# Designing a minibinder for an MD-2-related lipid-recognition protein

The target is the MD-2-related lipid-recognition domain-containing protein from Rhipicephalinae.

Target sequence: MFPQFYTGGDFKEVRVNPCTQLPCNFERGKSVGIEVDFTPEANFDRLQATFKGELTPGTWLPLPGFKKNACAKSGLECPLEAGKQYTFSKQISVLPSFPTLEIKAEVRLKAGNGTTIFCFYVPVKIV

Starting binder: MPDRVYADFLALFDEVRYIASVERNDDDVDVYVFAARRGDRRYWVFIFFTPDGELRIRFEEIEQ

Here is the predicted structure of the unmutated complex.
């Protein structure tokens, strides 16, 4: 028995720019664009996006300064309507002070009711 | 081998199988194609880099 909500979006496309290889090189002092085309399977509101890096297995750290409110400045209009296609869009600032690391980045969008609308991982090398 | 390289992207699926590569030239792979399942839904998954330096992962549901 799962206590979480069954939900979803139907993913259409994930885009990471710039990225010419895997792991994607995230260059210090620059920004990386992440876009997700999706269709929610239910109406959702109070959207929060998170961006986290896994430093070692099981140890996740959030990106400093990343704004969680996905109802603003993310290309989305809240509330989301079931069956409509949306594009989530965010720029990730790679601070000059970041250490050189190879990490797994998690990108997640959640609704206010606790439902995960989408979640995926990007292998990243900070350079 | 491609399923190991792209495992992080494919981890959202319950099952994944590498199907094919589409090559631009004999030695250059343009698109990797996987078949994937999440619950009762099945997908084609395409992973590629655009000429202008963008990674794209496209998901197309397979209807029965």
């Amino acid at each position: 028995m799962f206590p979480q909500f069954y939900t979803g979006g139907d993913f259409k496309e994930v885009r990471v720019n710039p990225c010419t290889q895997l792991p994607c090189n995230f260059e210090r002092g620059k920004s990386v664009g992440i876009e997700v085309d999706f269709t929610p399977e239910a109406n959702f509101d109070r959207l929060q996006a998170t961006f986290k890096g896994e430093l070692t297995p099981g140890t996740w750290l959030p990106l400093p300064g990343f704004k969680k409110n996905a109802c603003a400045k993310s290309g989305l209009e809240c509330p989301l309507e079931a069956g409509k296609q949306y594009t989530f869009s965010k720029q990730i600032s790679v601070l000059p002070s970041f250490p050189t690391l190879e990490i797994k980045a998690e990108v997640r969008l959640k609704a206010g009711n606790g439902t995960t609308i989408f979640c995926f991982y990007v292998p990243v090398k900070i350079v | 081998m491609p399923d190991r390289v792209y495992a992080d992207f494919l981890a959202l699926f319950d099952e994944v199988r590498y199907i094919a590569s589409v090559e631009r030239n004999d030695d250059d792979v343009d698109v990797y194609v996987f078949a994937a399942r999440r619950g009762d839904r099945r997908y084609w998954v395409f992973i590629f880099f655009t000429p202008d330096g963008e990674l794209r992962i496209r998901f197309e549901e397979i209807e029965q």

None of these binders has been made or tested; all structures and binding effects are computed predictions.

## The helix and strand 4

Problem: The binder's helix residue Leu12 and strand 4 residue Phe59 both rest on target Phe11. How does changing leucine 12 to asparagine and phenylalanine 59 to lysine alter the interaction?

Solution: The predicted interaction is enhanced, and this candidate becomes the template, the best design so far, on which further changes are made. Asn12 touches target Tyr121 and hydrogen-bonds to the target backbone at Cys119. Lys59 keeps a backbone pairing with target Lys12, adding a salt bridge to target Asp10 and a hydrogen bond to target Phe11's backbone. Either change could be responsible.

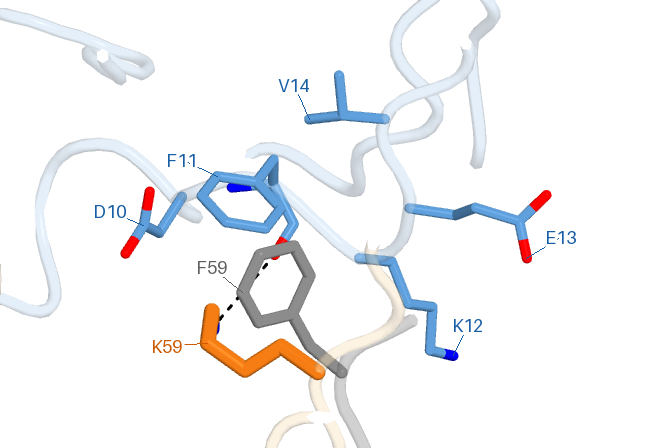
Phenylalanine 59 (gray) to lysine (orange), with target Asp10, Phe11 and Lys12 in blue. These views use one predicted model apiece and draw its polar contacts as dashes; the description keeps to bonds found in a majority of the models.

Problem: On strand 4, binder Arg58 forms a salt bridge with target Glu13. Where does arginine 58 to lysine stand against the template?

Solution: Level in predicted binding, so the template stays. Lysine touches Glu13 without the bridge, suggesting that this charge pair adds little.

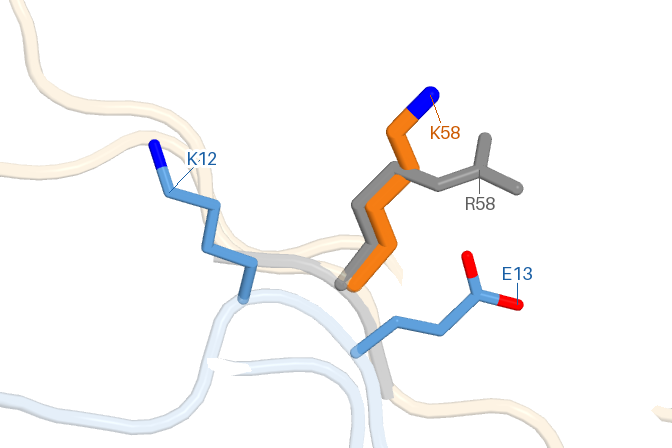
Arginine 58 to lysine, beside target Lys12 and Glu13.

Problem: In the helix, binder Asp8 only grazes target Lys104, Tyr121 and Pro123. Is aspartate 8 to methionine worth synthesizing for tighter binding?

Solution: Likely so: predicted binding improves, and the change is kept. Met8 lies against target Leu22, Tyr121 and Pro123, pairing backbones with Tyr121. This largely nonpolar patch probably suits methionine better than a charged group.

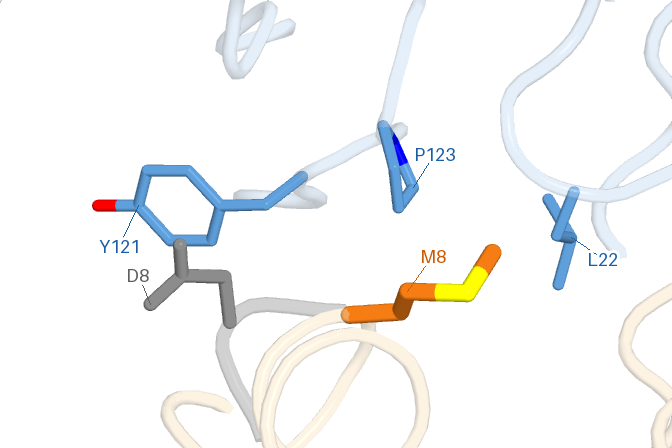
Aspartate 8 to methionine near target Leu22, Tyr121 and Pro123, with the old binder overlaid on the new pose.

Problem: The binder's helix residue Arg4 touches target Pro123, while its strand residue Glu54 touches target Arg15 and hydrogen-bonds to target Asn17. Is arginine 4 to alanine with glutamate 54 to aspartate neutral?

Solution: No, it is predicted to be detrimental. Ala4 meets target Leu22, Asp54 keeps Asn17 but loses Arg15, and binder Met8 loses target Tyr121. Shorter reach at either position may be the cost.

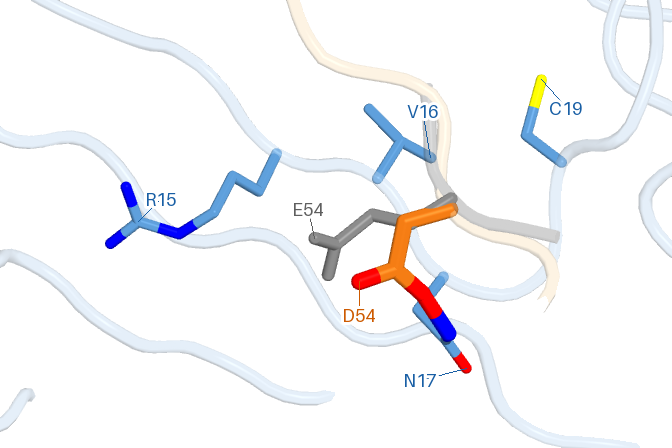
Glutamate 54 to aspartate, beside target Arg15 and Asn17.

Problem: In the binder's helix, Phe9 contacts target Phe120 and Ala11 scarcely reaches target Phe5. What do phenylalanine 9 to leucine and alanine 11 to methionine do to the interaction?

Solution: The modelled interaction is greatly enhanced, and both enter the template. Leu9 has no lasting target contact, whereas Met11 spans target Lys104, Tyr121 and Pro123. That added packing is a plausible reason, though neither change is isolated.

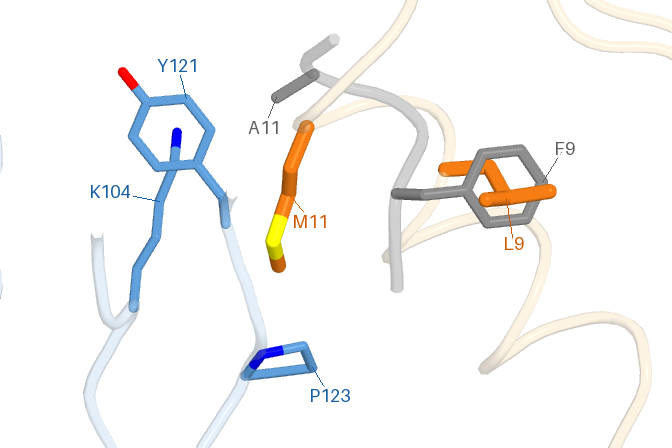
Alanine 11 to methionine and phenylalanine 9 to leucine, with target Lys104, Tyr121 and Pro123 and the old binder overlaid on the new pose.

Problem: Binder Asn12 now rests on target Tyr121 and hydrogen-bonds to its backbone. Where does asparagine 12 to isoleucine place the candidate?

Solution: Behind the template in predicted binding. Isoleucine contacts target Phe11, Phe120 and Tyr121, but its side chain cannot hydrogen-bond. Satisfying the target's backbone apparently matters more here than extra nonpolar contact.

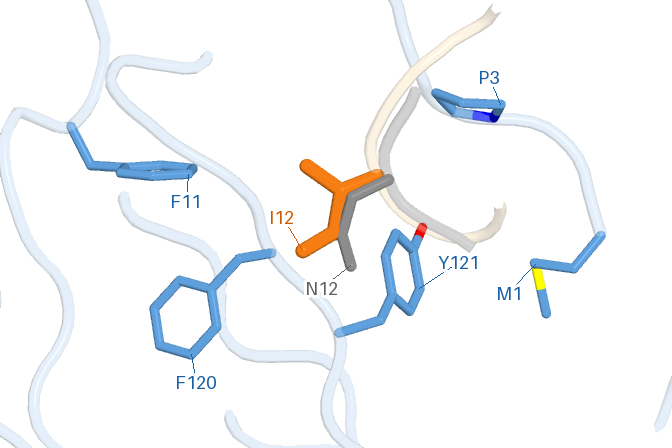
Asparagine 12 to isoleucine, among target Phe11, Phe120 and Tyr121.

## The rim and the loops

Problem: In this template, binder Arg58 both touches and salt-bridges target Glu13. Is arginine 58 to lysine worth making here?

Solution: Probably not; predicted binding looks unchanged. Lysine only brushes target Lys12 and Glu13, again suggesting a dispensable bridge.

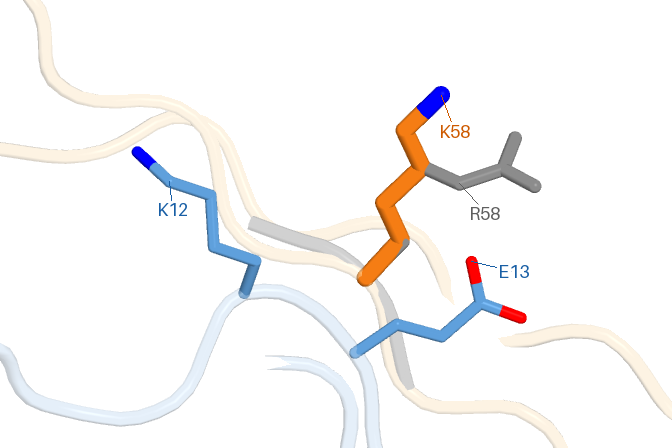
Arginine 58 to lysine, with target Lys12 and Glu13.

Problem: Binder Arg4 now touches target Leu22 and hydrogen-bonds to its backbone, while the binder's loop residue Gly39 has no regular partner. Is arginine 4 to threonine with glycine 39 to tyrosine neutral?

Solution: Yes, as predicted, and neither is kept. Thr4 touches Leu22 without the hydrogen bond, and Tyr39 reaches target Pro3 and Tyr6. A loss and a gain may cancel.

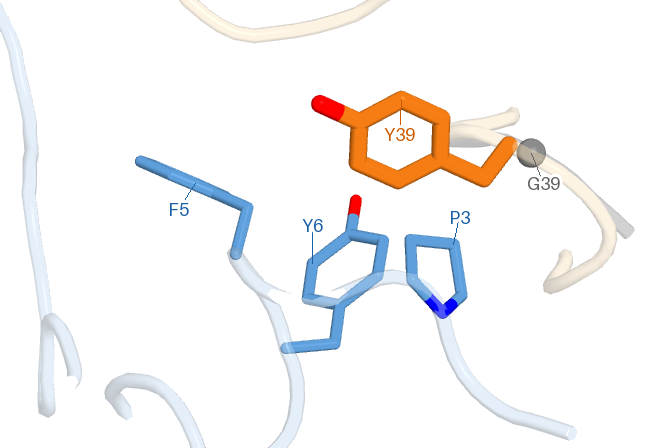
Glycine 39 to tyrosine, near target Pro3, Phe5 and Tyr6.

Problem: The binder's terminal Met1 touches target Gln21; its Ala35, on strand 2, makes no consistent contact. How do methionine 1 to leucine and alanine 35 to leucine affect the interaction?

Solution: They leave the predicted interaction essentially unaltered, and the template stands. Neither leucine settles against the target, so both positions seem peripheral.

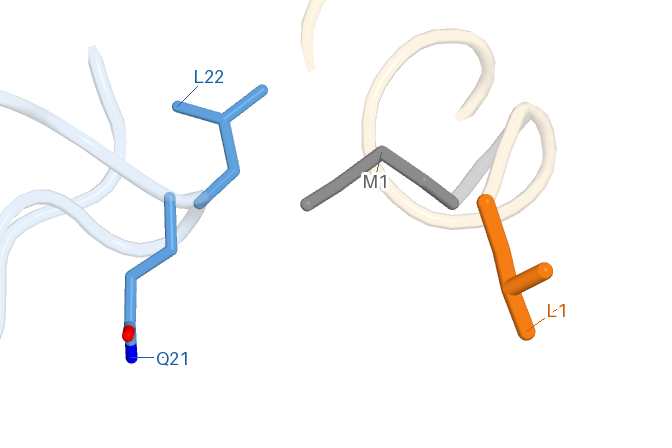
Methionine 1 to leucine, near target Gln21 and Leu22.

## The charged end of strand 4

Problem: Binder Met11 covers target Lys104, Tyr121 and Pro123, while binder Lys59 engages target Asp10, Phe11 and Lys12. Where does methionine 11 to alanine with lysine 59 to phenylalanine stand?

Solution: Far behind the template in predicted binding. Ala11 retains only Tyr121. Phe59 touches target Phe11, Glu13 and Val14 but gives up the Asp10 bridge and the bond to Phe11's backbone. Both losses may contribute.

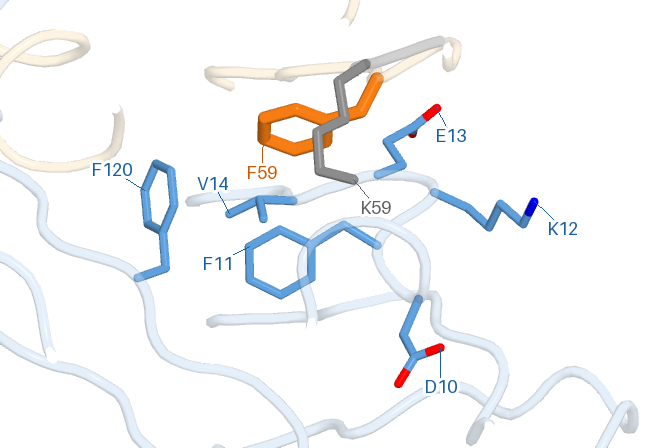
Lysine 59 to phenylalanine, with target Asp10 through Val14 and Phe120.

Problem: Binder Lys59 pairs its positive charge with target Asp10. Is lysine 59 to arginine worth synthesizing?

Solution: No, it is expected to bind worse. Arginine hydrogen-bonds to the target backbone at Gly9 and Phe11 but misses the Asp10 bridge. The placement of the charge seems to matter as well as its sign.

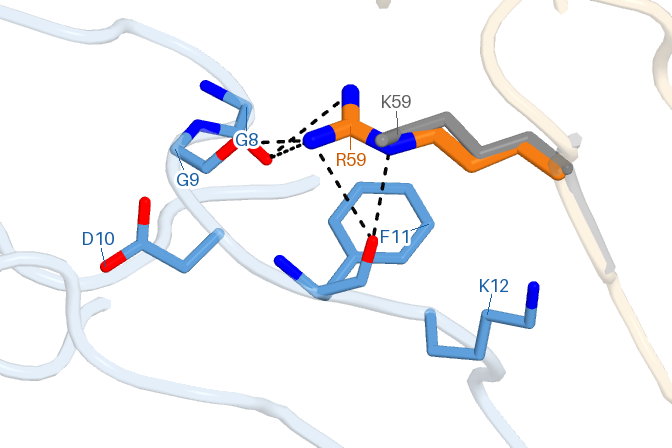
Lysine 59 to arginine, beside target Gly9, Asp10 and Phe11.

Problem: Next along the strand, binder Glu60 salt-bridges target Lys12. Is glutamate 60 to aspartate neutral?

Solution: No, it is predicted to be beneficial, and it joins the template. Asp60 keeps the bridge, while binder Arg41 and Arg56 gain bridges to target Glu41 and Glu13, and binder Phe49 meets target Cys19. The shorter side chain may let the sheet sit better, though its own contact does not explain the gain.

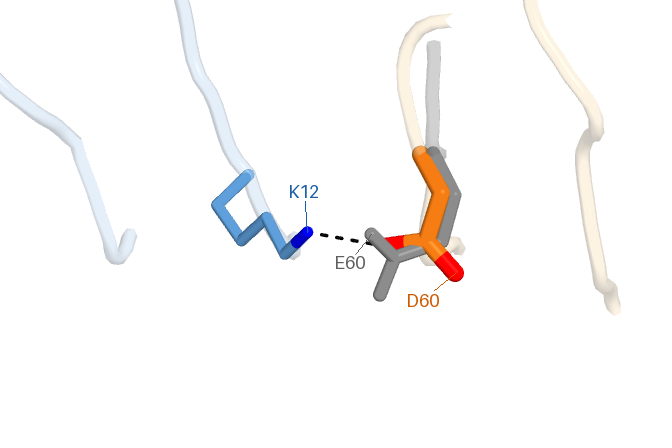
Glutamate 60 to aspartate, beside target Lys12.

Problem: Binder Lys59 still bridges target Asp10 and bonds to target Phe11's backbone. How does lysine 59 to phenylalanine alone alter the interaction?

Solution: The predicted interaction is diminished. The ring lies on target Phe11, Glu13 and Val14, but both polar links vanish, as does binder Asp60's bridge. Binder Glu61 also sits near target Asp10, so repulsion may add to the cost.

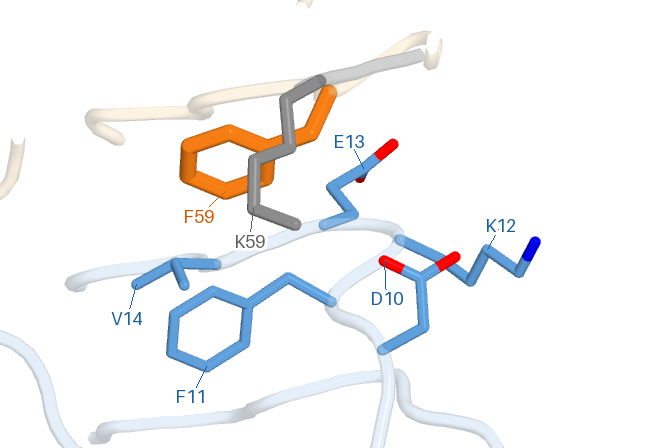
Lysine 59 to phenylalanine, along target Asp10 through Val14.

Problem: Binder Arg4 bonds to target Leu22's backbone, and binder Lys59 bridges target Asp10. Where does arginine 4 to valine with lysine 59 to arginine leave the candidate?

Solution: Far behind the template, by prediction. Val4 touches Leu22 without the hydrogen bond, and Arg59 touches Asp10 without the bridge. Arg59 alone costs less on the earlier template, which suggests that valine adds a penalty.

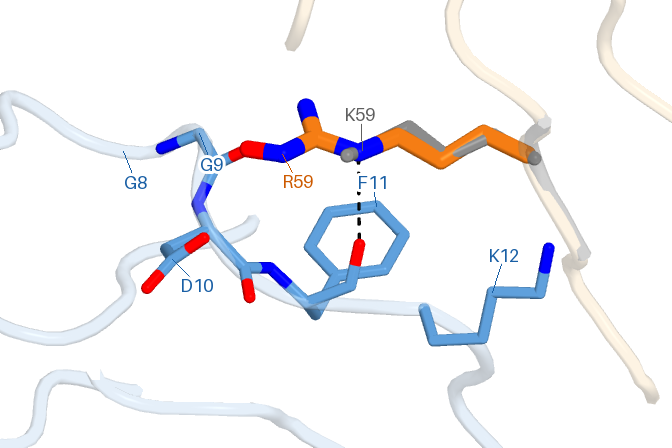
Lysine 59 to arginine, along target Gly8 through Lys12.

## Around target Cys19 and Leu22

Problem: Binder Arg4 holds target Leu22 by packing and a hydrogen bond; the binder's terminal Gln64 has no stable partner. Is arginine 4 to proline with glutamine 64 to asparagine worth making?

Solution: No, it is predicted to bind worse. Pro4 keeps only the packing, and Asn64 remains unengaged, making position 4 the likelier cause.

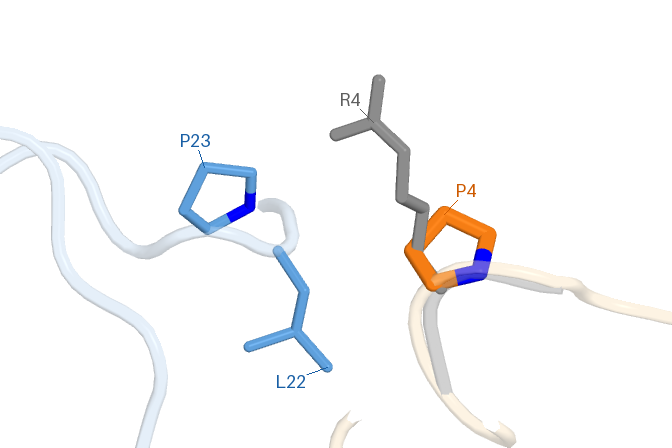
Arginine 4 to proline, beside target Leu22 and Pro23.

Problem: On strand 4, binder Glu54 contacts target Arg15 and Asn17, while binder Leu55 nestles against target Val16 and Cys19, pairing backbones with both. Is glutamate 54 to leucine with leucine 55 to phenylalanine neutral?

Solution: No, modelled binding suffers. Leu54 keeps both neighbours but loses the Asn17 hydrogen bond. Phe55 reaches target Leu22 but loses the backbone bond to Cys19, perhaps because its bulk displaces the strand. Either loss could matter.

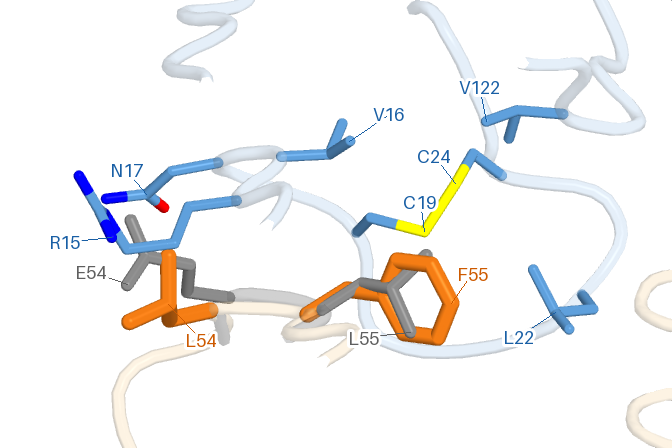
Leucine 55 to phenylalanine and glutamate 54 to leucine, with target Arg15, Val16, Asn17, Cys19 and Leu22.

Problem: Binder Met8 lies on target Leu22 and Pro123, and binder Lys59 bridges target Asp10. What do methionine 8 to leucine and lysine 59 to phenylalanine do to the interaction?

Solution: The computed interaction is greatly diminished. Leu8 keeps the same partners, while Phe59 again trades polar links for packing, now including target Phe120. The drop exceeds that for Phe59 alone, hinting that leucine fits less well, although its contacts do not show why.

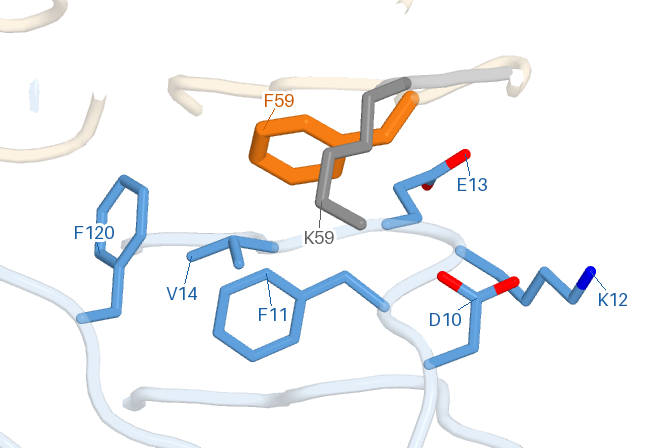
Lysine 59 to phenylalanine, near target Asp10, Phe11, Val14 and Phe120.

Problem: Binder Arg4 donates a hydrogen bond to target Leu22's backbone. Where does arginine 4 to proline stand by itself?

Solution: Behind the template in predicted binding, without any change at position 64. Proline touches Leu22 but cannot donate the bond, a likely reason. Binder Phe49 also loses target Cys19, and binder Arg56 its bridge to target Glu13.

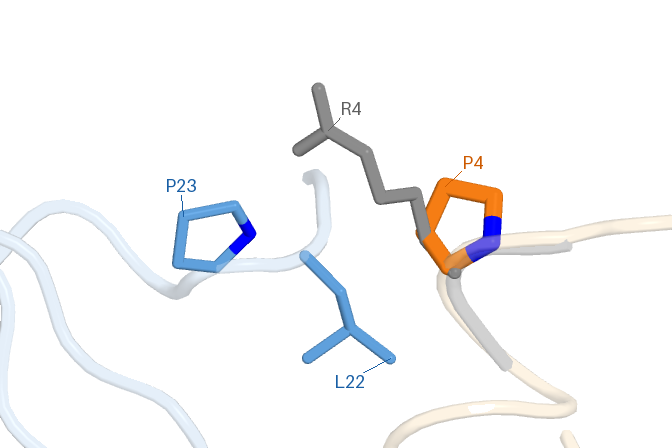
Arginine 4 to proline, with target Leu22 and Pro23.

Problem: The binder's loop residue Gly39 just brushes target Gln4, and binder Leu55 pairs with target Val16 and Cys19. Is glycine 39 to arginine with leucine 55 to valine worth synthesizing?

Solution: No, it is expected to bind far worse. The candidate cannot be placed reliably on the target, so no contacts explain the result or single out either change.

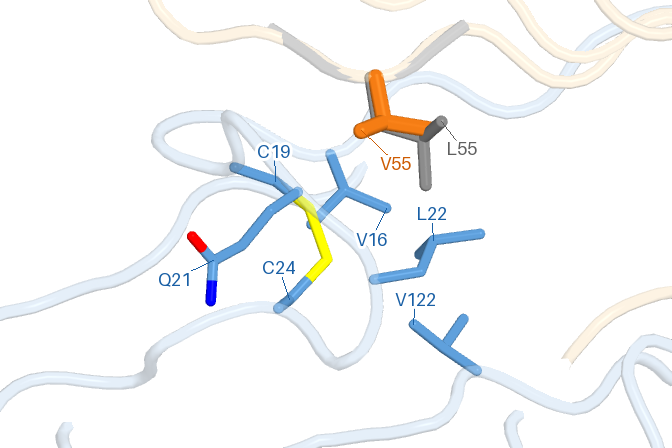
Leucine 55 to valine, near target Val16, Cys19 and Leu22.

## The whole interface

The best design carries aspartate 8 to methionine, phenylalanine 9 to leucine, alanine 11 to methionine, leucine 12 to asparagine, phenylalanine 59 to lysine and glutamate 60 to aspartate. It is predicted to bind far better than the start, with a confidently modelled interface.

Final binder: MPDRVYAMLLMNFDEVRYIASVERNDDDVDVYVFAARRGDRRYWVFIFFTPDGELRIRKDEIEQ

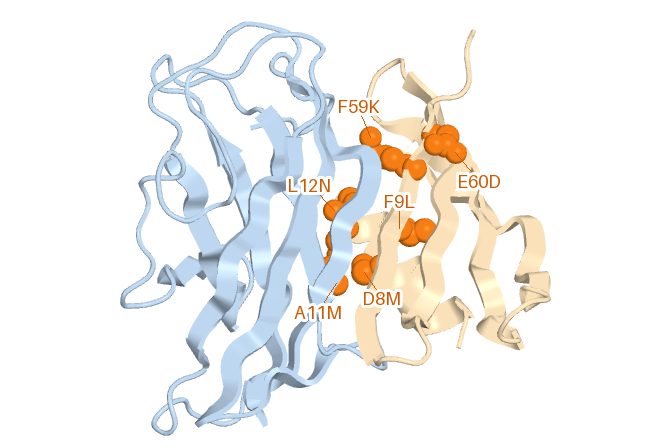
The final complex, with the target pale blue, the binder pale orange and side chains that differ from the start as orange spheres.

The predictions favor a binder strand whose positions 53, 55, 57 and 59 pair backbones with target Cys19, Val16, Val14 and Lys12. Along it they prefer lysine at 59 for target Asp10 and aspartate at 60 for target Lys12. They also support keeping binder Glu54 and Leu55, though these are changed only in combinations.

On the binder's helix, they favor flexible, nonpolar methionines at 8 and 11 over the target patch of Leu22, Lys104, Tyr121 and Pro123. These are flanked by side chains that hydrogen-bond to the target backbone: arginine at 4 and asparagine at 12.

Binder positions 1, 35 and 58 appear tolerant of the changes tried. The predictions argue against proline at 4, arginine at 59, and trading a well-placed polar link for more nonpolar contact, as isoleucine at 12 and phenylalanine at 59 both do.